Interviewer: The site centres on a glycine, a residue with no side chain, in a loop just past a helix. It belongs to a NifB/NifX family molybdenum-iron cluster-binding protein from Cyanophyceae, and the binder is a nanobody.

The target, possibly a single domain: MKVAISCTGENLDAAIDPRFGRCAYFLLVDTETETSQAIANPGAKQPGGAGVQSATTVVQQGAQAVICGNLGPKAAQTLTAAGVKAYASNHATPREALEHLRQQKLSPLN

The starting nanobody: QVQLVESGGGLVQAGGSLRLSCVVSGSTFSSAVMGWYRQAPGKQRELVAAISSEGFTFYVDSVKGRFTISKDNAKKTVYLQMNSLKPEDTADYFCNLKDLSEIGFDVWGQGTQVTVSS

How do they meet?

Designer: All structures and binding effects here are computed by a model, not measured. Numbering is sequential along each chain, with no antibody scheme. That glycine, target G83, is surrounded by binder V33 from CDR1 and K98 and L100 from CDR3, while CDR2 lies against the preceding helix. Each mutant is built on and compared with the best design so far, the template.

Interviewer: What happens with V33M, T57L and F58L together?

Designer: Binder V33 rests on target G83. In CDR2, T57 grazes target A81, and F58 spans target T56, V59, T78, A81 and A82. Predicted binding is greatly reduced. No reliable pose emerges, and this mutant cannot separate the three effects.

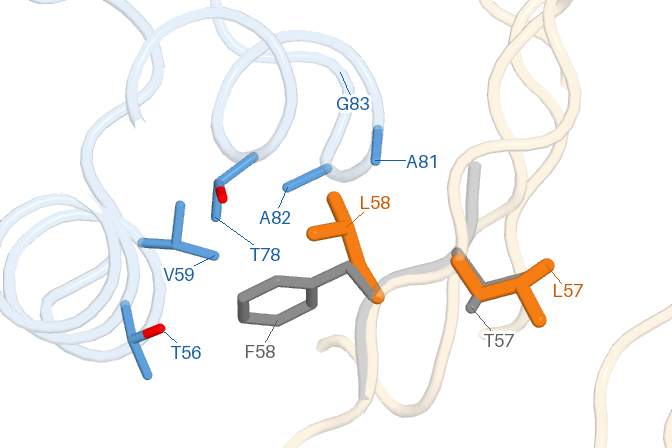
F58L and T57L are overlaid on the template's pose near target V59, T78 and A81, with old side chains gray, new ones orange and target residues blue. The close-ups each come from a single predicted structure, whose polar contacts are dashed; the text follows the consensus of the predictions, so the two can differ.

Interviewer: And F56Y, in CDR2?

Designer: Binder F56 lies against target Q77. Tyrosine is predicted to strengthen binding, so this mutant becomes the template. Its partner is still Q77. The hydroxyl may suit that polar neighbour, but no new hydrogen bond appears to explain the gain.

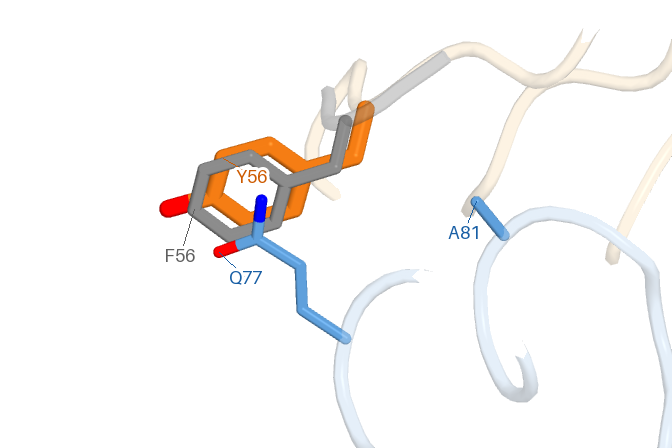
F56Y is shown beside target Q77 and A81.

Interviewer: What does V33G do?

Designer: It removes the side chain touching target G83. Predicted binding is essentially unchanged, and the template keeps valine. The glycine only brushes target A81, and binder F58 loses target V59, A81 and A82. New contacts may compensate: binder A50 reaches target A81, while binder L47 meets target V59 and forms a backbone hydrogen bond with Q60.

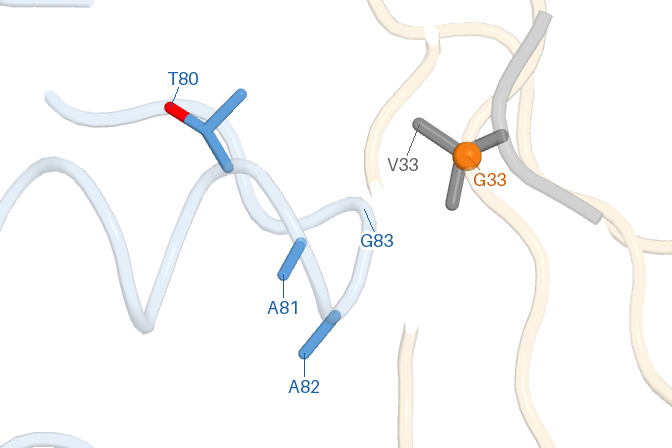
V33G appears with target T80, A81, A82 and G83.

Interviewer: How about F58Y?

Designer: The binder's phenylalanine bridges two target helices, T56 and V59 on one and T78, A81 and A82 on the other. Adding a hydroxyl is predicted to weaken binding sharply. Tyrosine loses T56 and T78, binder L47 replaces A50 against target A82, and the backbone hydrogen bonds to target Q60 and K85 disappear. This largely nonpolar spot probably cannot fit the hydroxyl without shifting the nanobody.

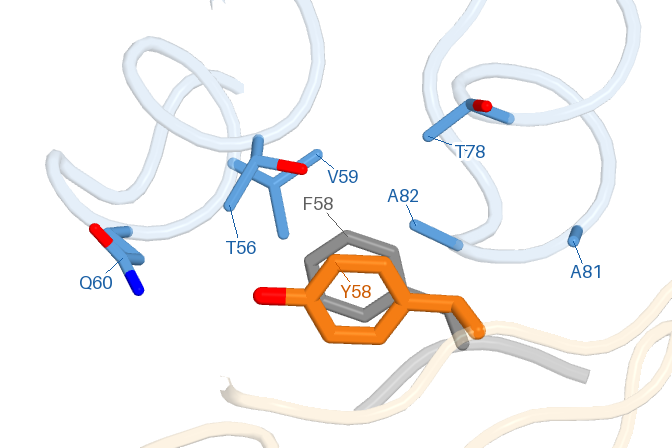
F58Y is drawn among target T56, V59, Q60, T78, A81 and A82.

Interviewer: In CDR3, what about K98Y?

Designer: Binder K98 sits against target G83. With tyrosine, predicted binding is much reduced, and the model finds no dependable pose. A rigid ring may fit against the glycine's backbone less easily than a flexible lysine.

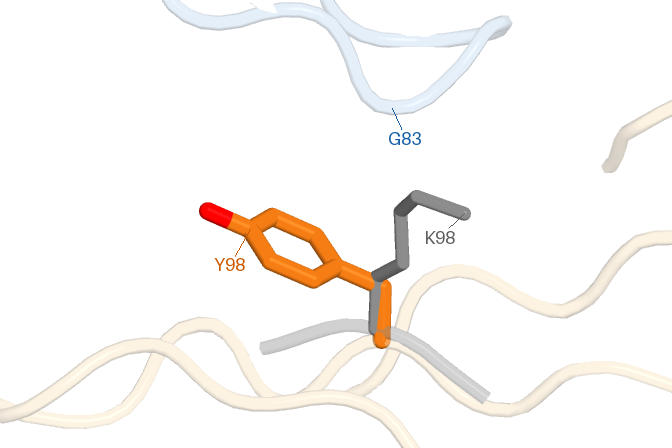
K98Y is overlaid on the template's pose beside target G83.

Interviewer: And S52D?

Designer: S52, in the binder's CDR2, only skims target T80 and A81. Predicted binding is improved, and aspartate joins Y56 in the template. It settles against target A81, while binder D61, in the framework, gains contact with target Q60. The somewhat larger side chain plausibly closes a gap; nothing in the contacts points to a salt bridge.

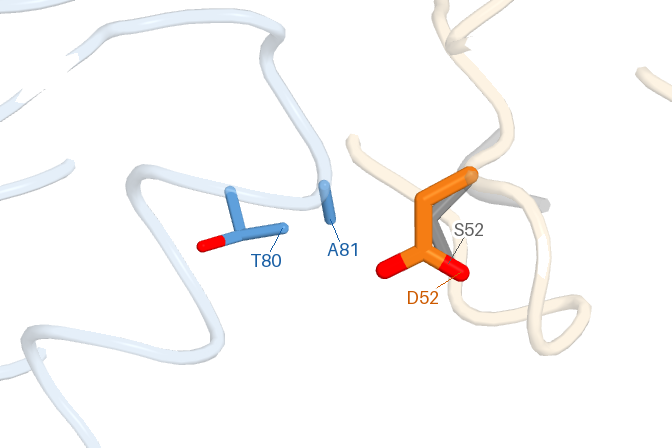
S52D is shown next to target T80 and A81.

Interviewer: What comes of D106E?

Designer: Binder D106, in CDR3, has no lasting contact with the target. Predicted binding stays about the same, so the substitution is not kept. Glutamate finds no partner either, as seems reasonable for a change that preserves charge away from the interface.

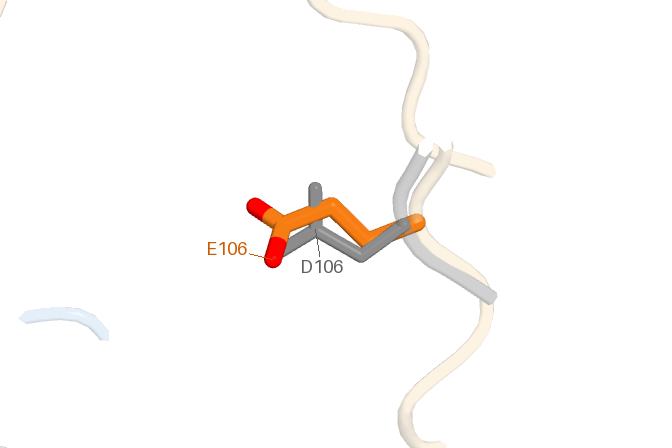
D106E is shown with no target residue near enough to draw.

Interviewer: What about Y56K?

Designer: The binder's tyrosine leans on target Q77. Lysine is predicted to weaken binding greatly. It still reaches Q77 and adds target A81, and binder I103 gains target M1 and Y87, although binder D61 fits less closely against target Q60. The contacts hardly explain so large a loss, but a flat ring may offer a surface that a flexible chain cannot.

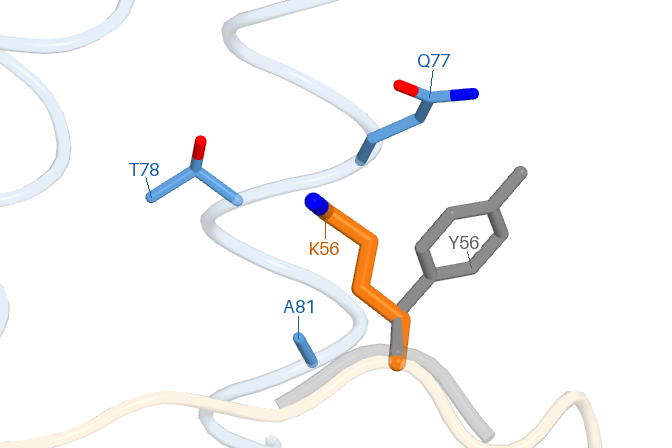
Y56K appears with target Q77, T78 and A81.

Interviewer: Suppose F58L, L100V and I103P come together.

Designer: Binder F58 covers the two target helices. Binder L100 touches target T80 and G83 and makes a backbone hydrogen bond to K85, and in this template I103 lies on target Q104. Predicted binding is severely reduced, with no trustworthy pose. Smaller side chains could leave gaps and proline could reshape CDR3, but their effects are not separable.

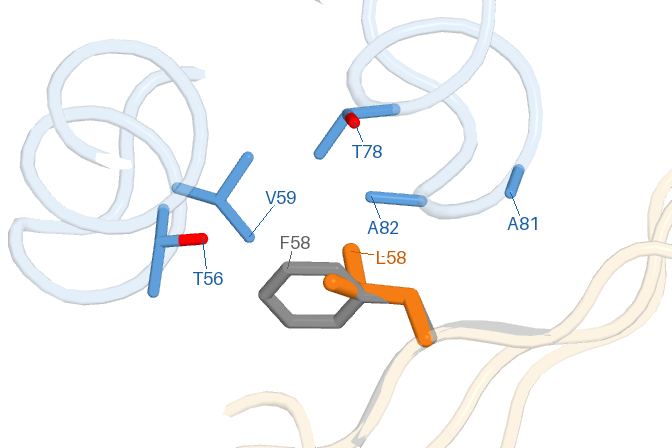
F58L is placed on the template's pose among target T56, V59, T78, A81 and A82.

Interviewer: And Y56L?

Designer: This swaps the ring on target Q77 for a branched hydrophobic group, and predicted binding is strongly reduced. Leucine touches target Q77 and A81, but binder D61 loses a hydrogen bond and close contact with target Q60. Together with lysine, this suggests that ring shape matters more here than hydrophobicity alone.

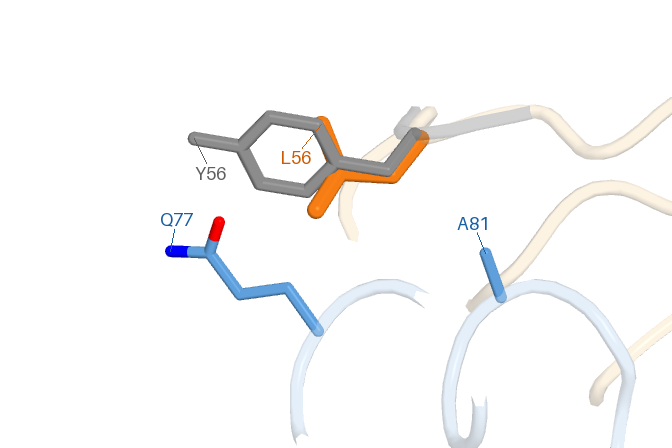
Y56L is drawn beside target Q77 and A81.

Interviewer: How do A50E, Y56I and L100Y fare?

Designer: Binder A50, in CDR2, touches target A82; Y56 touches target Q77; and L100 engages target T80, G83 and K85. The combination is predicted to weaken binding drastically, and the pose becomes uncertain. A buried charge, a lost ring or crowding near the glycine could each contribute.

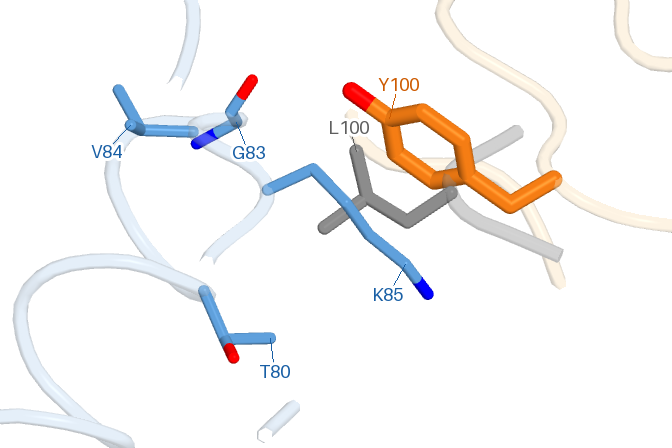
L100Y is overlaid on the template's pose near target T80, G83, V84 and K85.

Interviewer: What about T28G, E102R and I103L?

Designer: Binder T28 in CDR1 and E102 in CDR3 have no stable target partners, while I103 touches target Q104. Predicted binding is improved, and all three enter the template. Binder L103 now nestles against target M1, Y87 and L101, and binder L100 adds packing against target K85, though D61 loses its packing on target Q60. Binder G28 and R102 remain without steady contacts. Leucine's fit to that hydrophobic patch is a plausible cause, but no mutant isolates it.

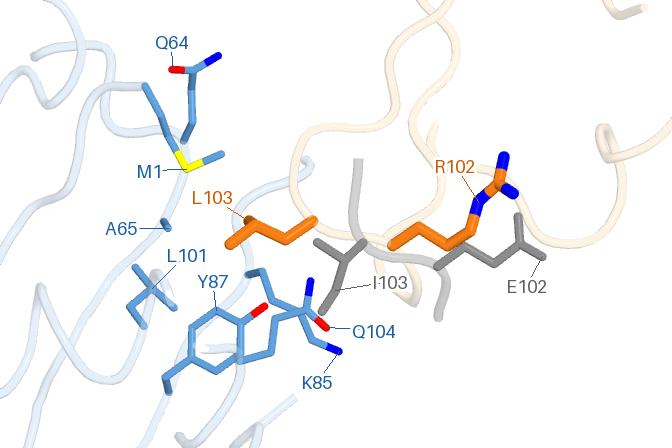
I103L and E102R are shown with target residues including M1, Y87, L101 and Q104.

Interviewer: What does K98D do?

Designer: It shortens the binder side chain on target G83 and reverses its charge. Predicted binding is greatly reduced, leaving no credible pose. Since tyrosine also fares poorly, lysine's flexible reach, its positive charge or both may matter.

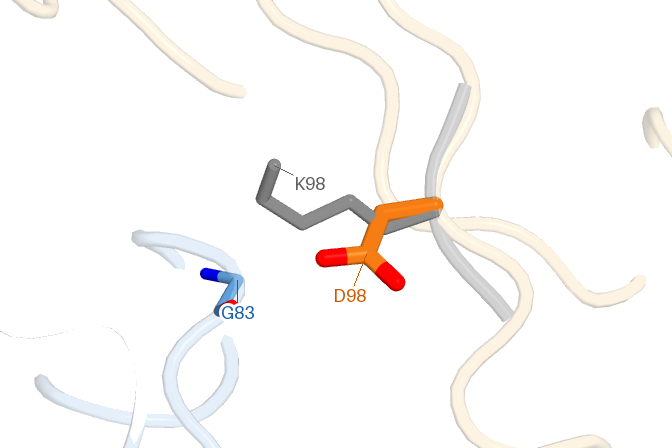
K98D is placed on the template's pose next to target G83.

Interviewer: And V33M by itself?

Designer: Binder V33 still sits on target G83. Methionine alone is predicted to weaken binding heavily, and the model cannot place the nanobody with confidence. Glycine is tolerated here, so the likely issue is limited room for a longer side chain. This substitution could be enough to account for the first mutant's result.

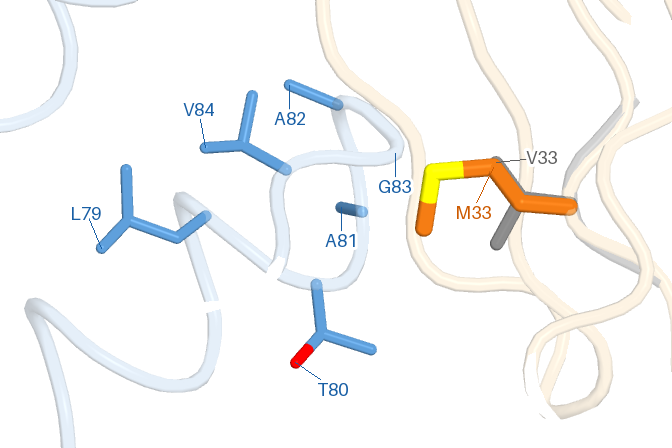
V33M is overlaid on the template's pose along target L79 through V84.

Interviewer: What happens with Y56Q, K98G and L100Y?

Designer: Binder Y56 contacts target Q77, K98 contacts target G83, and L100 lies across target T80, G83 and K85. Predicted binding is far weaker, and no convincing pose remains. Contacts with both the helix and the loop are probably disturbed, though no one substitution can be blamed.

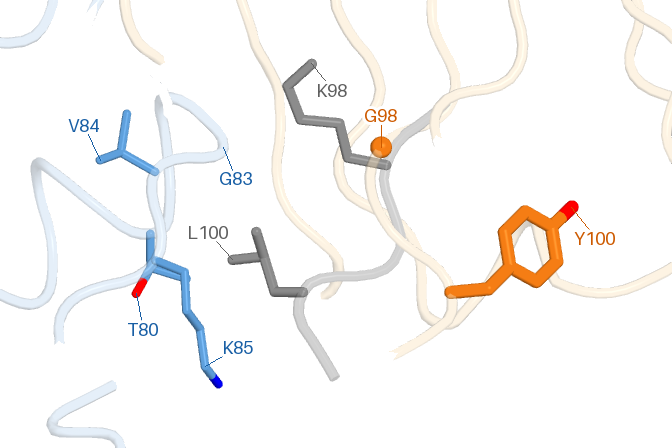
L100Y and K98G are laid onto the template's pose near target T80, G83, V84 and K85.

Interviewer: How about F58Q?

Designer: The binder's ring covers target T56, V59, T78, A81 and A82. Glutamine is predicted to weaken binding severely, with no reliable pose to inspect. An amide is presumably a poor match for a surface rich in methyl groups, which agrees with the cost of tyrosine's hydroxyl.

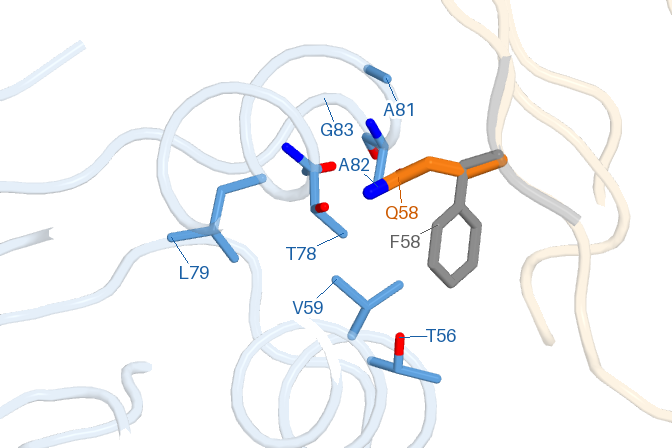
F58Q is overlaid on the template's pose near target T56, V59, T78, A81 and A82.

Interviewer: And Y56N, F58L and L103M together?

Designer: Binder Y56 rests on target Q77, F58 on the two helices, and L103 on target M1, Y87 and L101. Predicted binding is much reduced. Methionine keeps the same partners, but asparagine has no steady contact and L58 retains only target T78 and A82. Binder A50, D52 and V60 also lose contacts, while V33, L47 and L100 gain some. Losing the two rings seems the likeliest cause, although their shares are unknown.

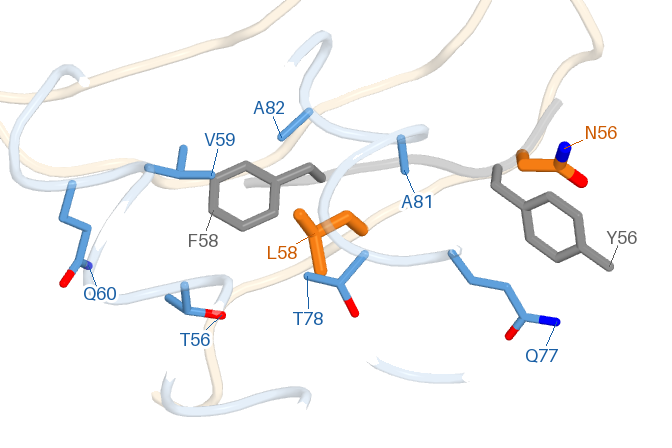
F58L and Y56N appear with target residues including V59, Q77, T78 and A82.

Interviewer: What about Y56H?

Designer: Again the binder's tyrosine starts against target Q77. Predicted binding is about level, and the template keeps tyrosine. Histidine holds the same contact, supporting the idea that this position suits a flat aromatic ring, perhaps especially one with a polar group.

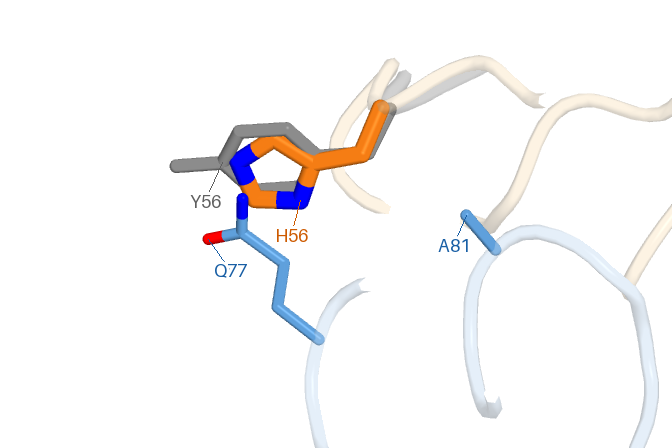
Y56H is shown beside target Q77 and A81.

Interviewer: Which design comes out best overall?

Designer: The one carrying T28G, S52D, F56Y, E102R and I103L. Its predicted binding is greatly improved over the start, and its interface is modelled with confidence.

Its sequence: QVQLVESGGGLVQAGGSLRLSCVVSGSGFSSAVMGWYRQAPGKQRELVAAIDSEGYTFYVDSVKGRFTISKDNAKKTVYLQMNSLKPEDTADYFCNLKDLSRLGFDVWGQGTQVTVSS

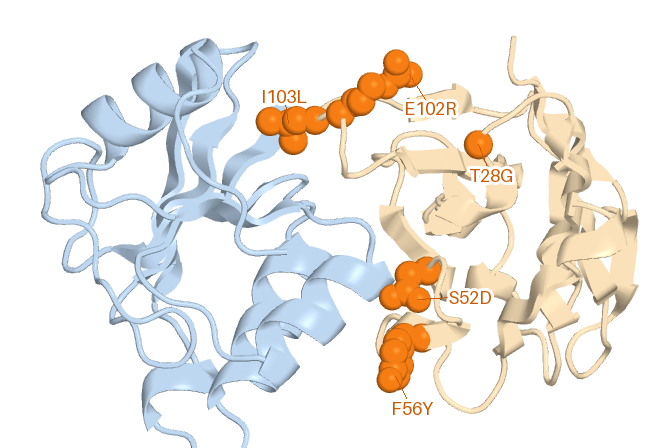
The whole final complex is shown with the target pale blue, the binder pale orange and side chains that differ from the start as orange spheres.

Interviewer: So what does this target want from a binder?

Designer: Along the helices, the predictions favor two binder rings. One is phenylalanine at 58, covering target T56, V59, T78, A81 and A82. The other is tyrosine or histidine at 56, against target Q77. Nearby, they prefer aspartate to serine at binder 52, against target T80 and A81. The best design also keeps a small A50 on target A82, while its framework V60 touches target Q60 and D61 hydrogen bonds to it.

Around target G83, they favor valine or glycine at binder 33 and lysine at 98. Binder L100 supplies a backbone hydrogen bond to target K85, and L103 covers the hydrophobic patch of target M1, Y87 and L101. The preferences at binder 50, 100 and 103 are less certain, because those positions change only in combinations.

The predictions argue against adding polarity at binder 58, removing the ring at 56, lengthening 33 to methionine, or replacing the lysine at 98 with a bulky ring or an acid.